# Side-chain changes in a minibinder for a retinol dehydrogenase 8-like protein

We start with a 72-residue minibinder that lays its third strand alongside a strand of its target and rests a helix on the neighbouring, largely hydrophobic surface. The target is a retinol dehydrogenase 8-like protein from Amphiura filiformis, possibly just one domain of it.

Target sequence: MTSLVVLITGSSKGIGQEIALHLAKDPQRRFKVYATMRNQSTRQDDLKTKAGSSLDDTLFIRELDVTKQETIDKTVKEIADSEGRIDVLVNNAGVGTADWWETSPTESFYDQMEVNFFGCVRMTKAVVPYMKKQRSGRILQFSSVLGLKAVPELAQYNSTKFALEGFSESVAPPLRKFNVW

Starting binder: MIKVSIYEEKDALRIKVENKKMEFDLIIIDLDFNTDELIDMIIEVVVDRMVKYSGDTKVKVTYNGNEYEFEQ

Predicted structure:
Amino acid sequence: MTSLVVLITGSSKGIGQEIALHLAKDPQRRFKVYATMRNQSTRQDDLKTKAGSSLDDTLFIRELDVTKQETIDKTVKEIADSEGRIDVLVNNAGVGTADWWETSPTESFYDQMEVNFFGCVRMTKAVVPYMKKQRSGRILQFSSVLGLKAVPELAQYNSTKFALEGFSESVAPPLRKFNVW
Amino acid sequence: MIKVSIYEEKDALRIKVENKKMEFDLIIIDLDFNTDELIDMIIEVVVDRMVKYSGDTKVKVTYNGNEYEFEQ
């Protein structure tokens, strides 16, 4: 039985870390988890401690900043080269701030779109070629990754949520048809 | 109360986990539609986190028009 290879973004803390640990500690050893994060050297310690004996067995920590294409390309290629496949992509990296949209700088919108939307797009584009070659794969898109409820102060965050939903709806039909082959 | 809504939308599976204060939305693009334990394990993590951060312990799951309630 071959373990499923799972790539998770935003794994240094929060829900991404919790998912990575839960899958990696599966008693049936069904998953091999690549828990990725930006600034690995300064952000990995909590995950390493919690991983315990799973570290470097069923859980592998790797550098990946969804806003930096070179880190994506390097890590995705490394995973694909060493495992031969990527079965699951969990797009979890995300940021959000409560900000009054009329007075906040436009750059706040760019920052959230850059991580939440374009980060997801970059990851999906990097992984889909492998899933198409495999004729199998699963992409999990958290469109609301921080657990925040929609309120007026979350205009930037809500905009990224709708953009992700639009992207996901557009990508799903072509990928599904390909797998039918 | 934590609500887990699971519904199929055309070519994707949608899962929403929410209560009065928090929500997590998940869209699953599956190149193979066979449901497996992965999705269940991820929902479990999301629910456990909401229990931890909100104190809600009752969970309601809605799937295919059916509703199920239990305590976490």

Binder residues 23 to 31 make backbone hydrogen bonds along the target from Gly147 to Gly137. From the binder's helix, Leu38, Met41, Ile42 and Val45 cover a patch that includes target Ile15, Ile19, Leu23 and Phe31. Salt bridges flank these contacts.

Every structure and every effect on binding here is computed, with nothing measured. Each candidate is made from, and compared with, the best design so far, the incumbent.

## I29L and V46L

With I29L and V46L, predicted affinity rises, and this candidate becomes the incumbent. On the binder's strand, Leu29 keeps the backbone bond to target Ile139 and the contacts with Ser168 and Ala172, while adding packing against Ile139 and Gln141. On the helix, Val46 touches only target Ile15, whereas the longer leucine also reaches Phe142. Both plausibly fill space better, though we cannot divide the credit.

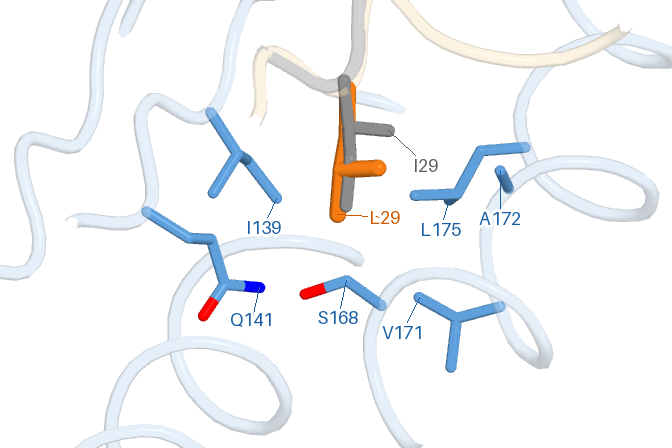
I29L among target Ile139, Gln141, Ser168 and Ala172, with the old side chain gray, the new one orange and the target's residues blue. Dashes in these pictures mark polar contacts in a single prediction; the discussion ignores those that don't recur across predictions.

## L29Q and D32E

Predicted affinity falls when we pair L29Q with D32E, so the incumbent stays. Binder Gln29 gains a hydrogen bond to the backbone of target Ser168 but gives up leucine's packing. In the binder's loop, Asp32 only grazes the target and Glu32 finds no lasting partner. The likelier cost is a polar amide in a partly hydrophobic site.

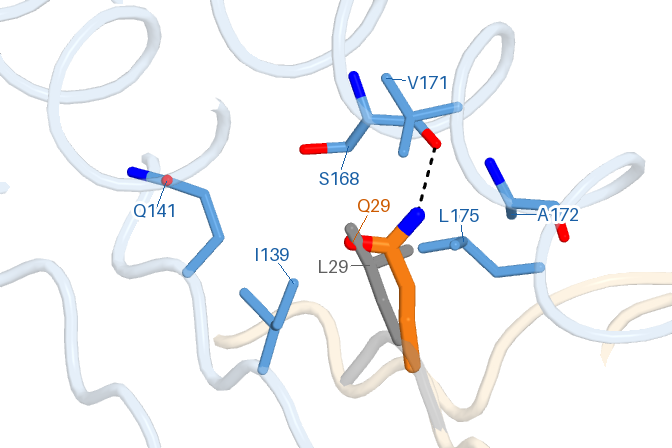
L29Q beside target Ile139, Gln141, Ser168 and Ala172.

## D11V and V45Y

D11V and V45Y together send predicted affinity sharply down, and both are dropped. In the incumbent, loop residue Asp11 lies against target Ala172 and Pro173, and helix residue Val45 nestles among target Ile15, Glu18, Ile19 and His22. The candidate cannot be placed reliably, so we have no new contacts to read. Tyrosine may be too bulky there, but the loop change could also matter.

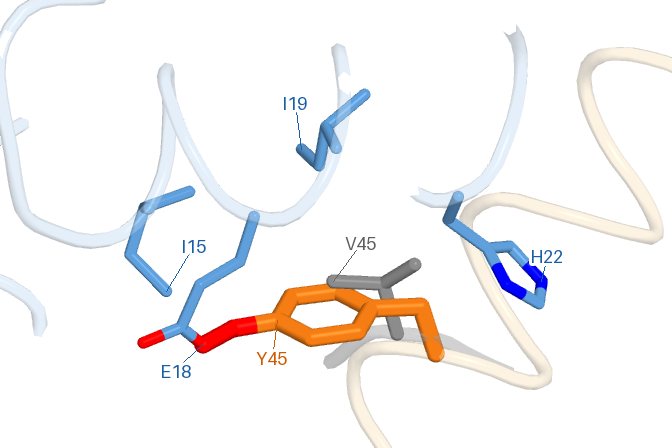
V45Y with target Ile15, Glu18, Ile19 and His22.

## E18D and D25E

Next come E18D and D25E, which leave predicted affinity about level and are not kept. Both binder strand positions remain acidic and retain their salt bridges, 18 to target Lys149 and 25 to target Lys161. Flexible lysines may simply accommodate either length of acid.

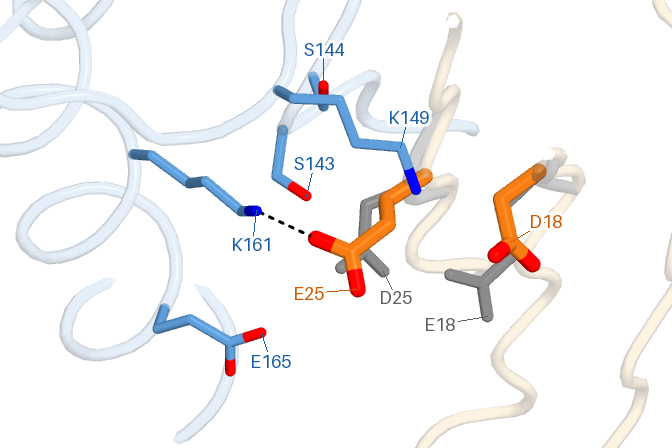
D25E and E18D near target Ser144, Lys149 and Lys161.

## L31M and R49Y

Combining L31M with R49Y raises predicted affinity and gives us a new incumbent. In the binder's loop, Leu31 by now only brushes target Trp181, while methionine packs against it. On the helix, Tyr49 trades arginine's salt bridge with target Glu18 for packing on that residue, and still covers Gly14 and Ile15. Added packing at either site may outweigh the lost charge pair.

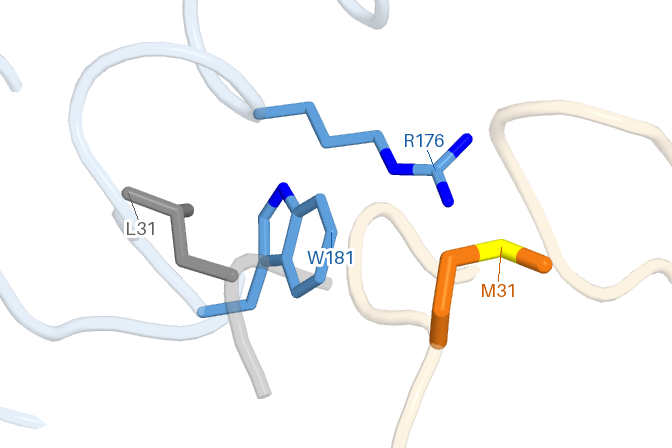
L31M near target Arg176 and Trp181, with the old binder laid onto the new pose.

## D11Y and K20D

The loop changes D11Y and K20D hardly move predicted affinity, and the incumbent stands. Binder Tyr11 still meets target Ala172 and Pro173, and leans on Arg176 where aspartate forms a salt bridge, perhaps an even exchange. Binder residue 20 only skims target Lys149 with either charge.

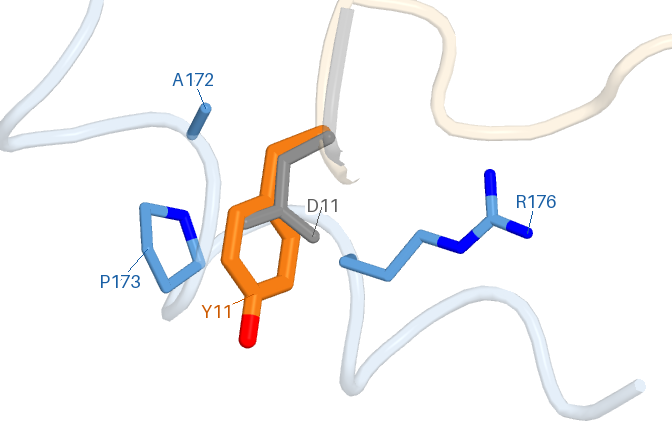
D11Y against target Ala172, Pro173 and Arg176.

## E23N and E44D

For E23N with E44D, predicted affinity is much the same, and neither goes forward. Binder Asn23 keeps the backbone bonds to target Ser144 and Gly147, but loses the salt bridge to Lys149 and a hydrogen bond to Ala150. Shortening binder residue 44 removes a marginal touch on target His22. This suggests that the charge at 23 is dispensable.

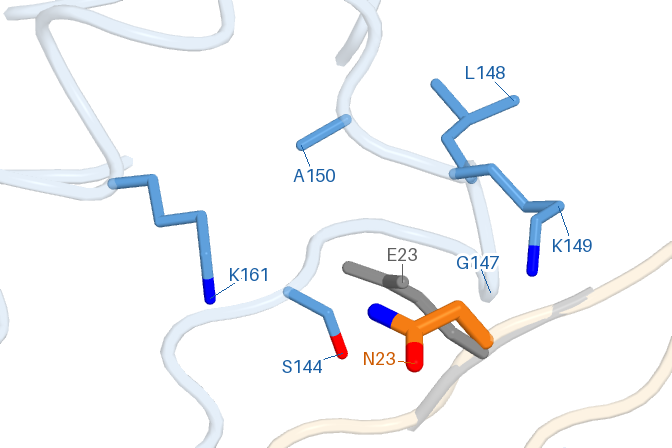
E23N beside target Ser144, Gly147, Lys149 and Ala150.

## L29E and L46V

A candidate carrying L29E and L46V falls in predicted affinity and is set aside. Binder Glu29 hydrogen-bonds to target Ser168 but no longer packs against Ile139 and Ala172. Returning to valine at binder position 46 forfeits target Phe142. Lost hydrophobic contact at either site, or partial burial of a charge, could explain the fall.

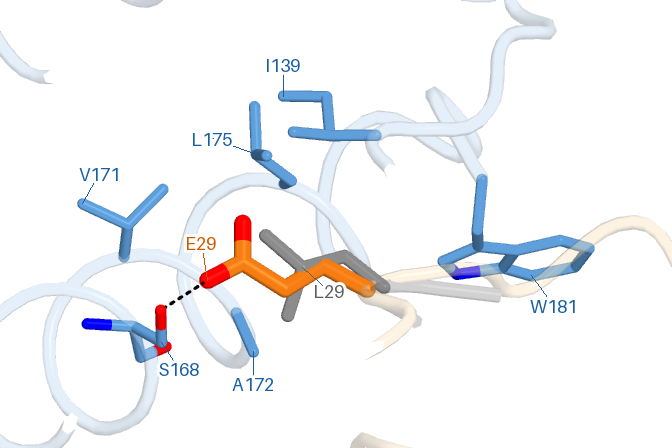
L29E among target Ile139, Ser168 and Ala172.

## D36S and E44Q

Predicted affinity holds steady under D36S and E44Q, so we keep the incumbent. Serine at binder loop position 36 loses the salt bridge to target Arg138, and binder Gln44 loses a faint contact with target His22. That bridge may be worth little, as is common where water competes for charges.

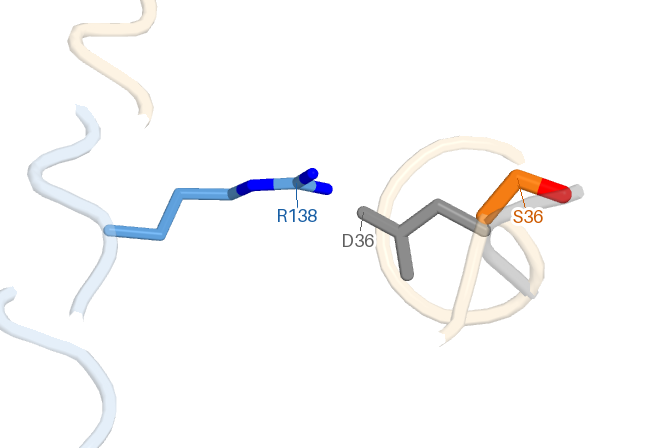
D36S next to target Arg138.

## R14K and D25E

R14K and D25E make no real difference to predicted affinity and are left behind. On the binder's second strand, residue 14 shifts its salt bridge from target Glu165 to Glu169. Binder Glu25 loses backbone bonding to target Ser144 but packs against it, still pairing with Lys161 and still near the like charge of Glu165. The balance of charges seems preserved.

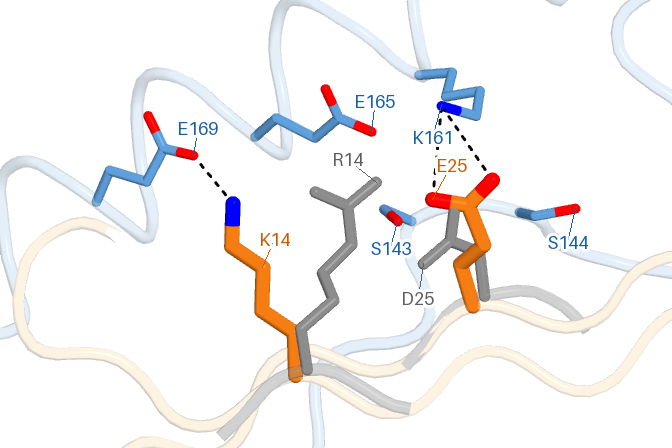
D25E and R14K with target Ser144, Lys161, Glu165 and Glu169.

## N19Q and K20Y

After N19Q and K20Y, predicted affinity is essentially unchanged, and the incumbent remains. A backbone hydrogen bond to target Lys149 passes from binder residue 19 to 20, while binder Glu23 loses its salt bridge to that lysine. The loop appears to rearrange its contacts without net gain.

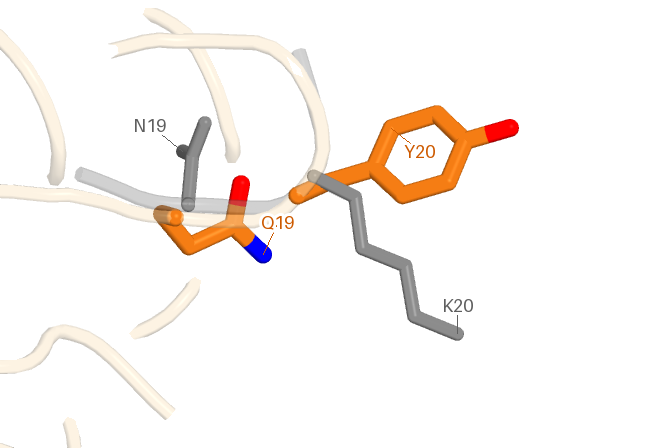
K20Y and N19Q on the binder, with no target residue close enough to draw.

## K10A and F24V

Making K10A and F24V lowers predicted affinity, and we discard the pair. On the binder's strand, Phe24 spans target Ile15, Phe142 and Gly147, but valine misses Gly147. In the loop, Lys10 scarcely meets target Arg176, while Ala10 makes a backbone hydrogen bond to it. Salt bridges also shift elsewhere. The smaller hydrophobic surface at 24 is a plausible cause, though it is not tested alone.

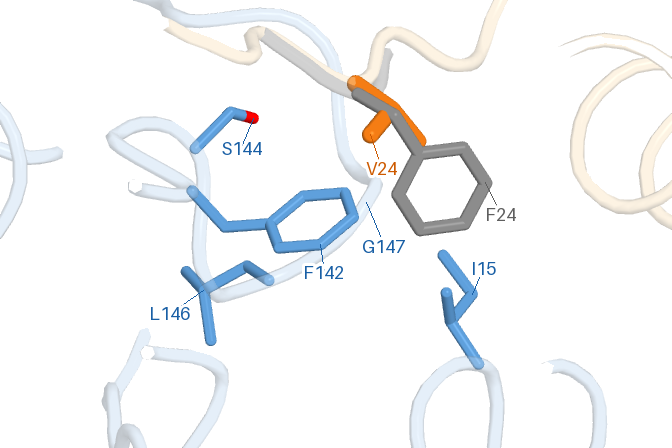
F24V beside target Ile15, Phe142 and Gly147.

## I27A and M31Q

With I27A and M31Q, predicted affinity climbs, and this candidate takes over as incumbent. Binder Ala27 keeps its backbone pairing with target Gln141 but sheds isoleucine's contacts with Glu165 and Ser168. Binder Gln31 still rests on target Trp181, and both it and binder Asp30 gain backbone hydrogen bonds to target Arg176. Those bonds may help, as may withdrawing a greasy side chain from polar neighbours.

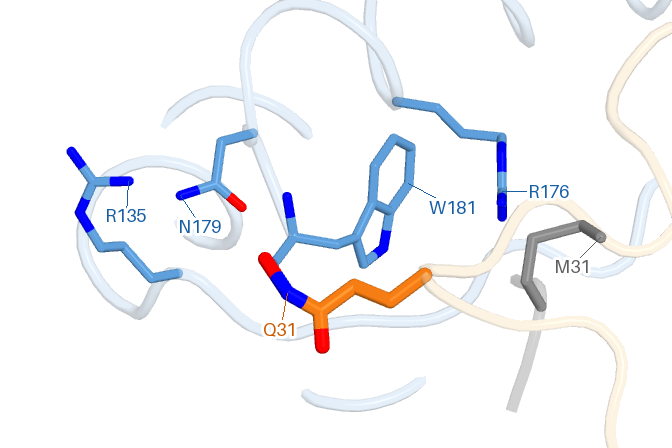
M31Q near target Arg176, Asn179 and Trp181, with the old binder laid onto the new pose.

## I28L and L29Y

Predicted affinity drops with I28L and L29Y, leaving the incumbent in place. Binder Leu28 keeps target Leu140 but loses Arg138. Binder Tyr29 makes new contacts, including a hydrogen bond to target Glu165, yet loses both packing and backbone pairing with Ile139. Farther along, binder Glu23 switches its backbone partner from target Gly147 to Val145. The large ring may be pushing the strand out of register.

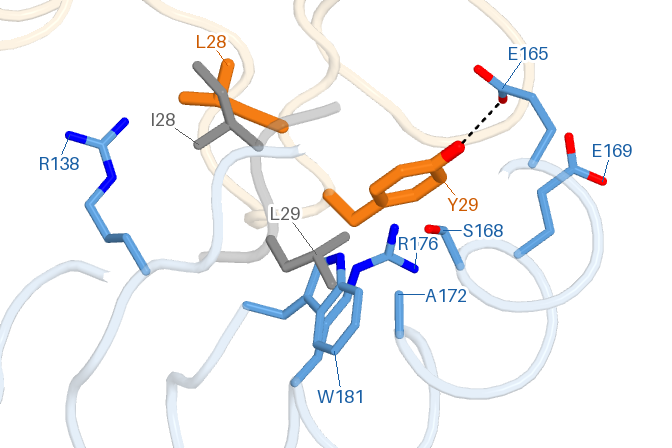
L29Y and I28L among target Arg138, Glu165, Ala172 and Trp181.

## I15V and F24I

I15V and F24I leave predicted affinity where it is, and neither is adopted. Binder residue 15, on the second strand, has no stable target contact in either form. Binder Ile24 holds target Ile15 and Phe142 and misses Gly147, just as valine does. Losing Gly147 therefore does not by itself explain the earlier fall; isoleucine's extra bulk may suffice, or the accompanying changes may matter.

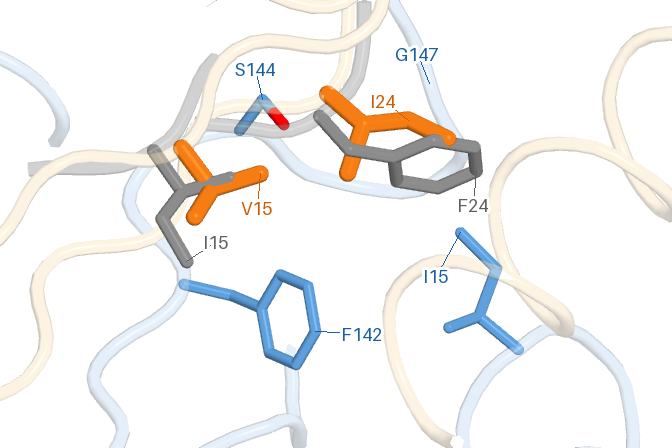
F24I and I15V with target Ile15, Phe142 and Gly147.

## The design with I27A, I29L, L31Q, V46L and R49Y

The best design overall is the incumbent reached through I27A and M31Q, and its predicted affinity is far above that of the start.

Final binder: MIKVSIYEEKDALRIKVENKKMEFDLAILDQDFNTDELIDMIIEVLVDYMVKYSGDTKVKVTYNGNEYEFEQ

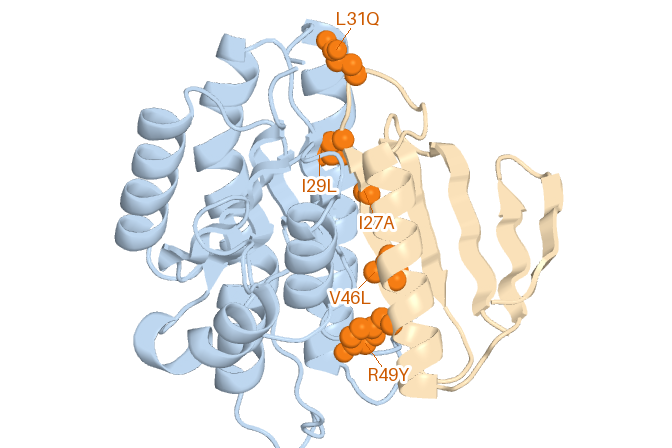
The whole final complex, with the target pale blue, the binder pale orange and the side chains that differ from the start as orange spheres.

So what does this target want? Because the changes come in pairs, single-position preferences are inferences. The predictions favor a binder strand paired in register along target Ile139 to Gly147, with a sizeable hydrophobic residue at 24 and leucine at 29. They favor alanine at 27 together with glutamine at 31, where the loop meets target Arg176 and Trp181. On the binder's helix, they favor a hydrophobic face with compact Val45, Leu46 reaching target Phe142, and Tyr49 over target Gly14, Ile15 and Glu18.

Reshuffling the flanking charges brings little predicted gain. The things to avoid, by these predictions, are polar, charged or aromatic residues at binder position 29, probably a bulky ring at 45, and possibly a side chain as small as valine at 24.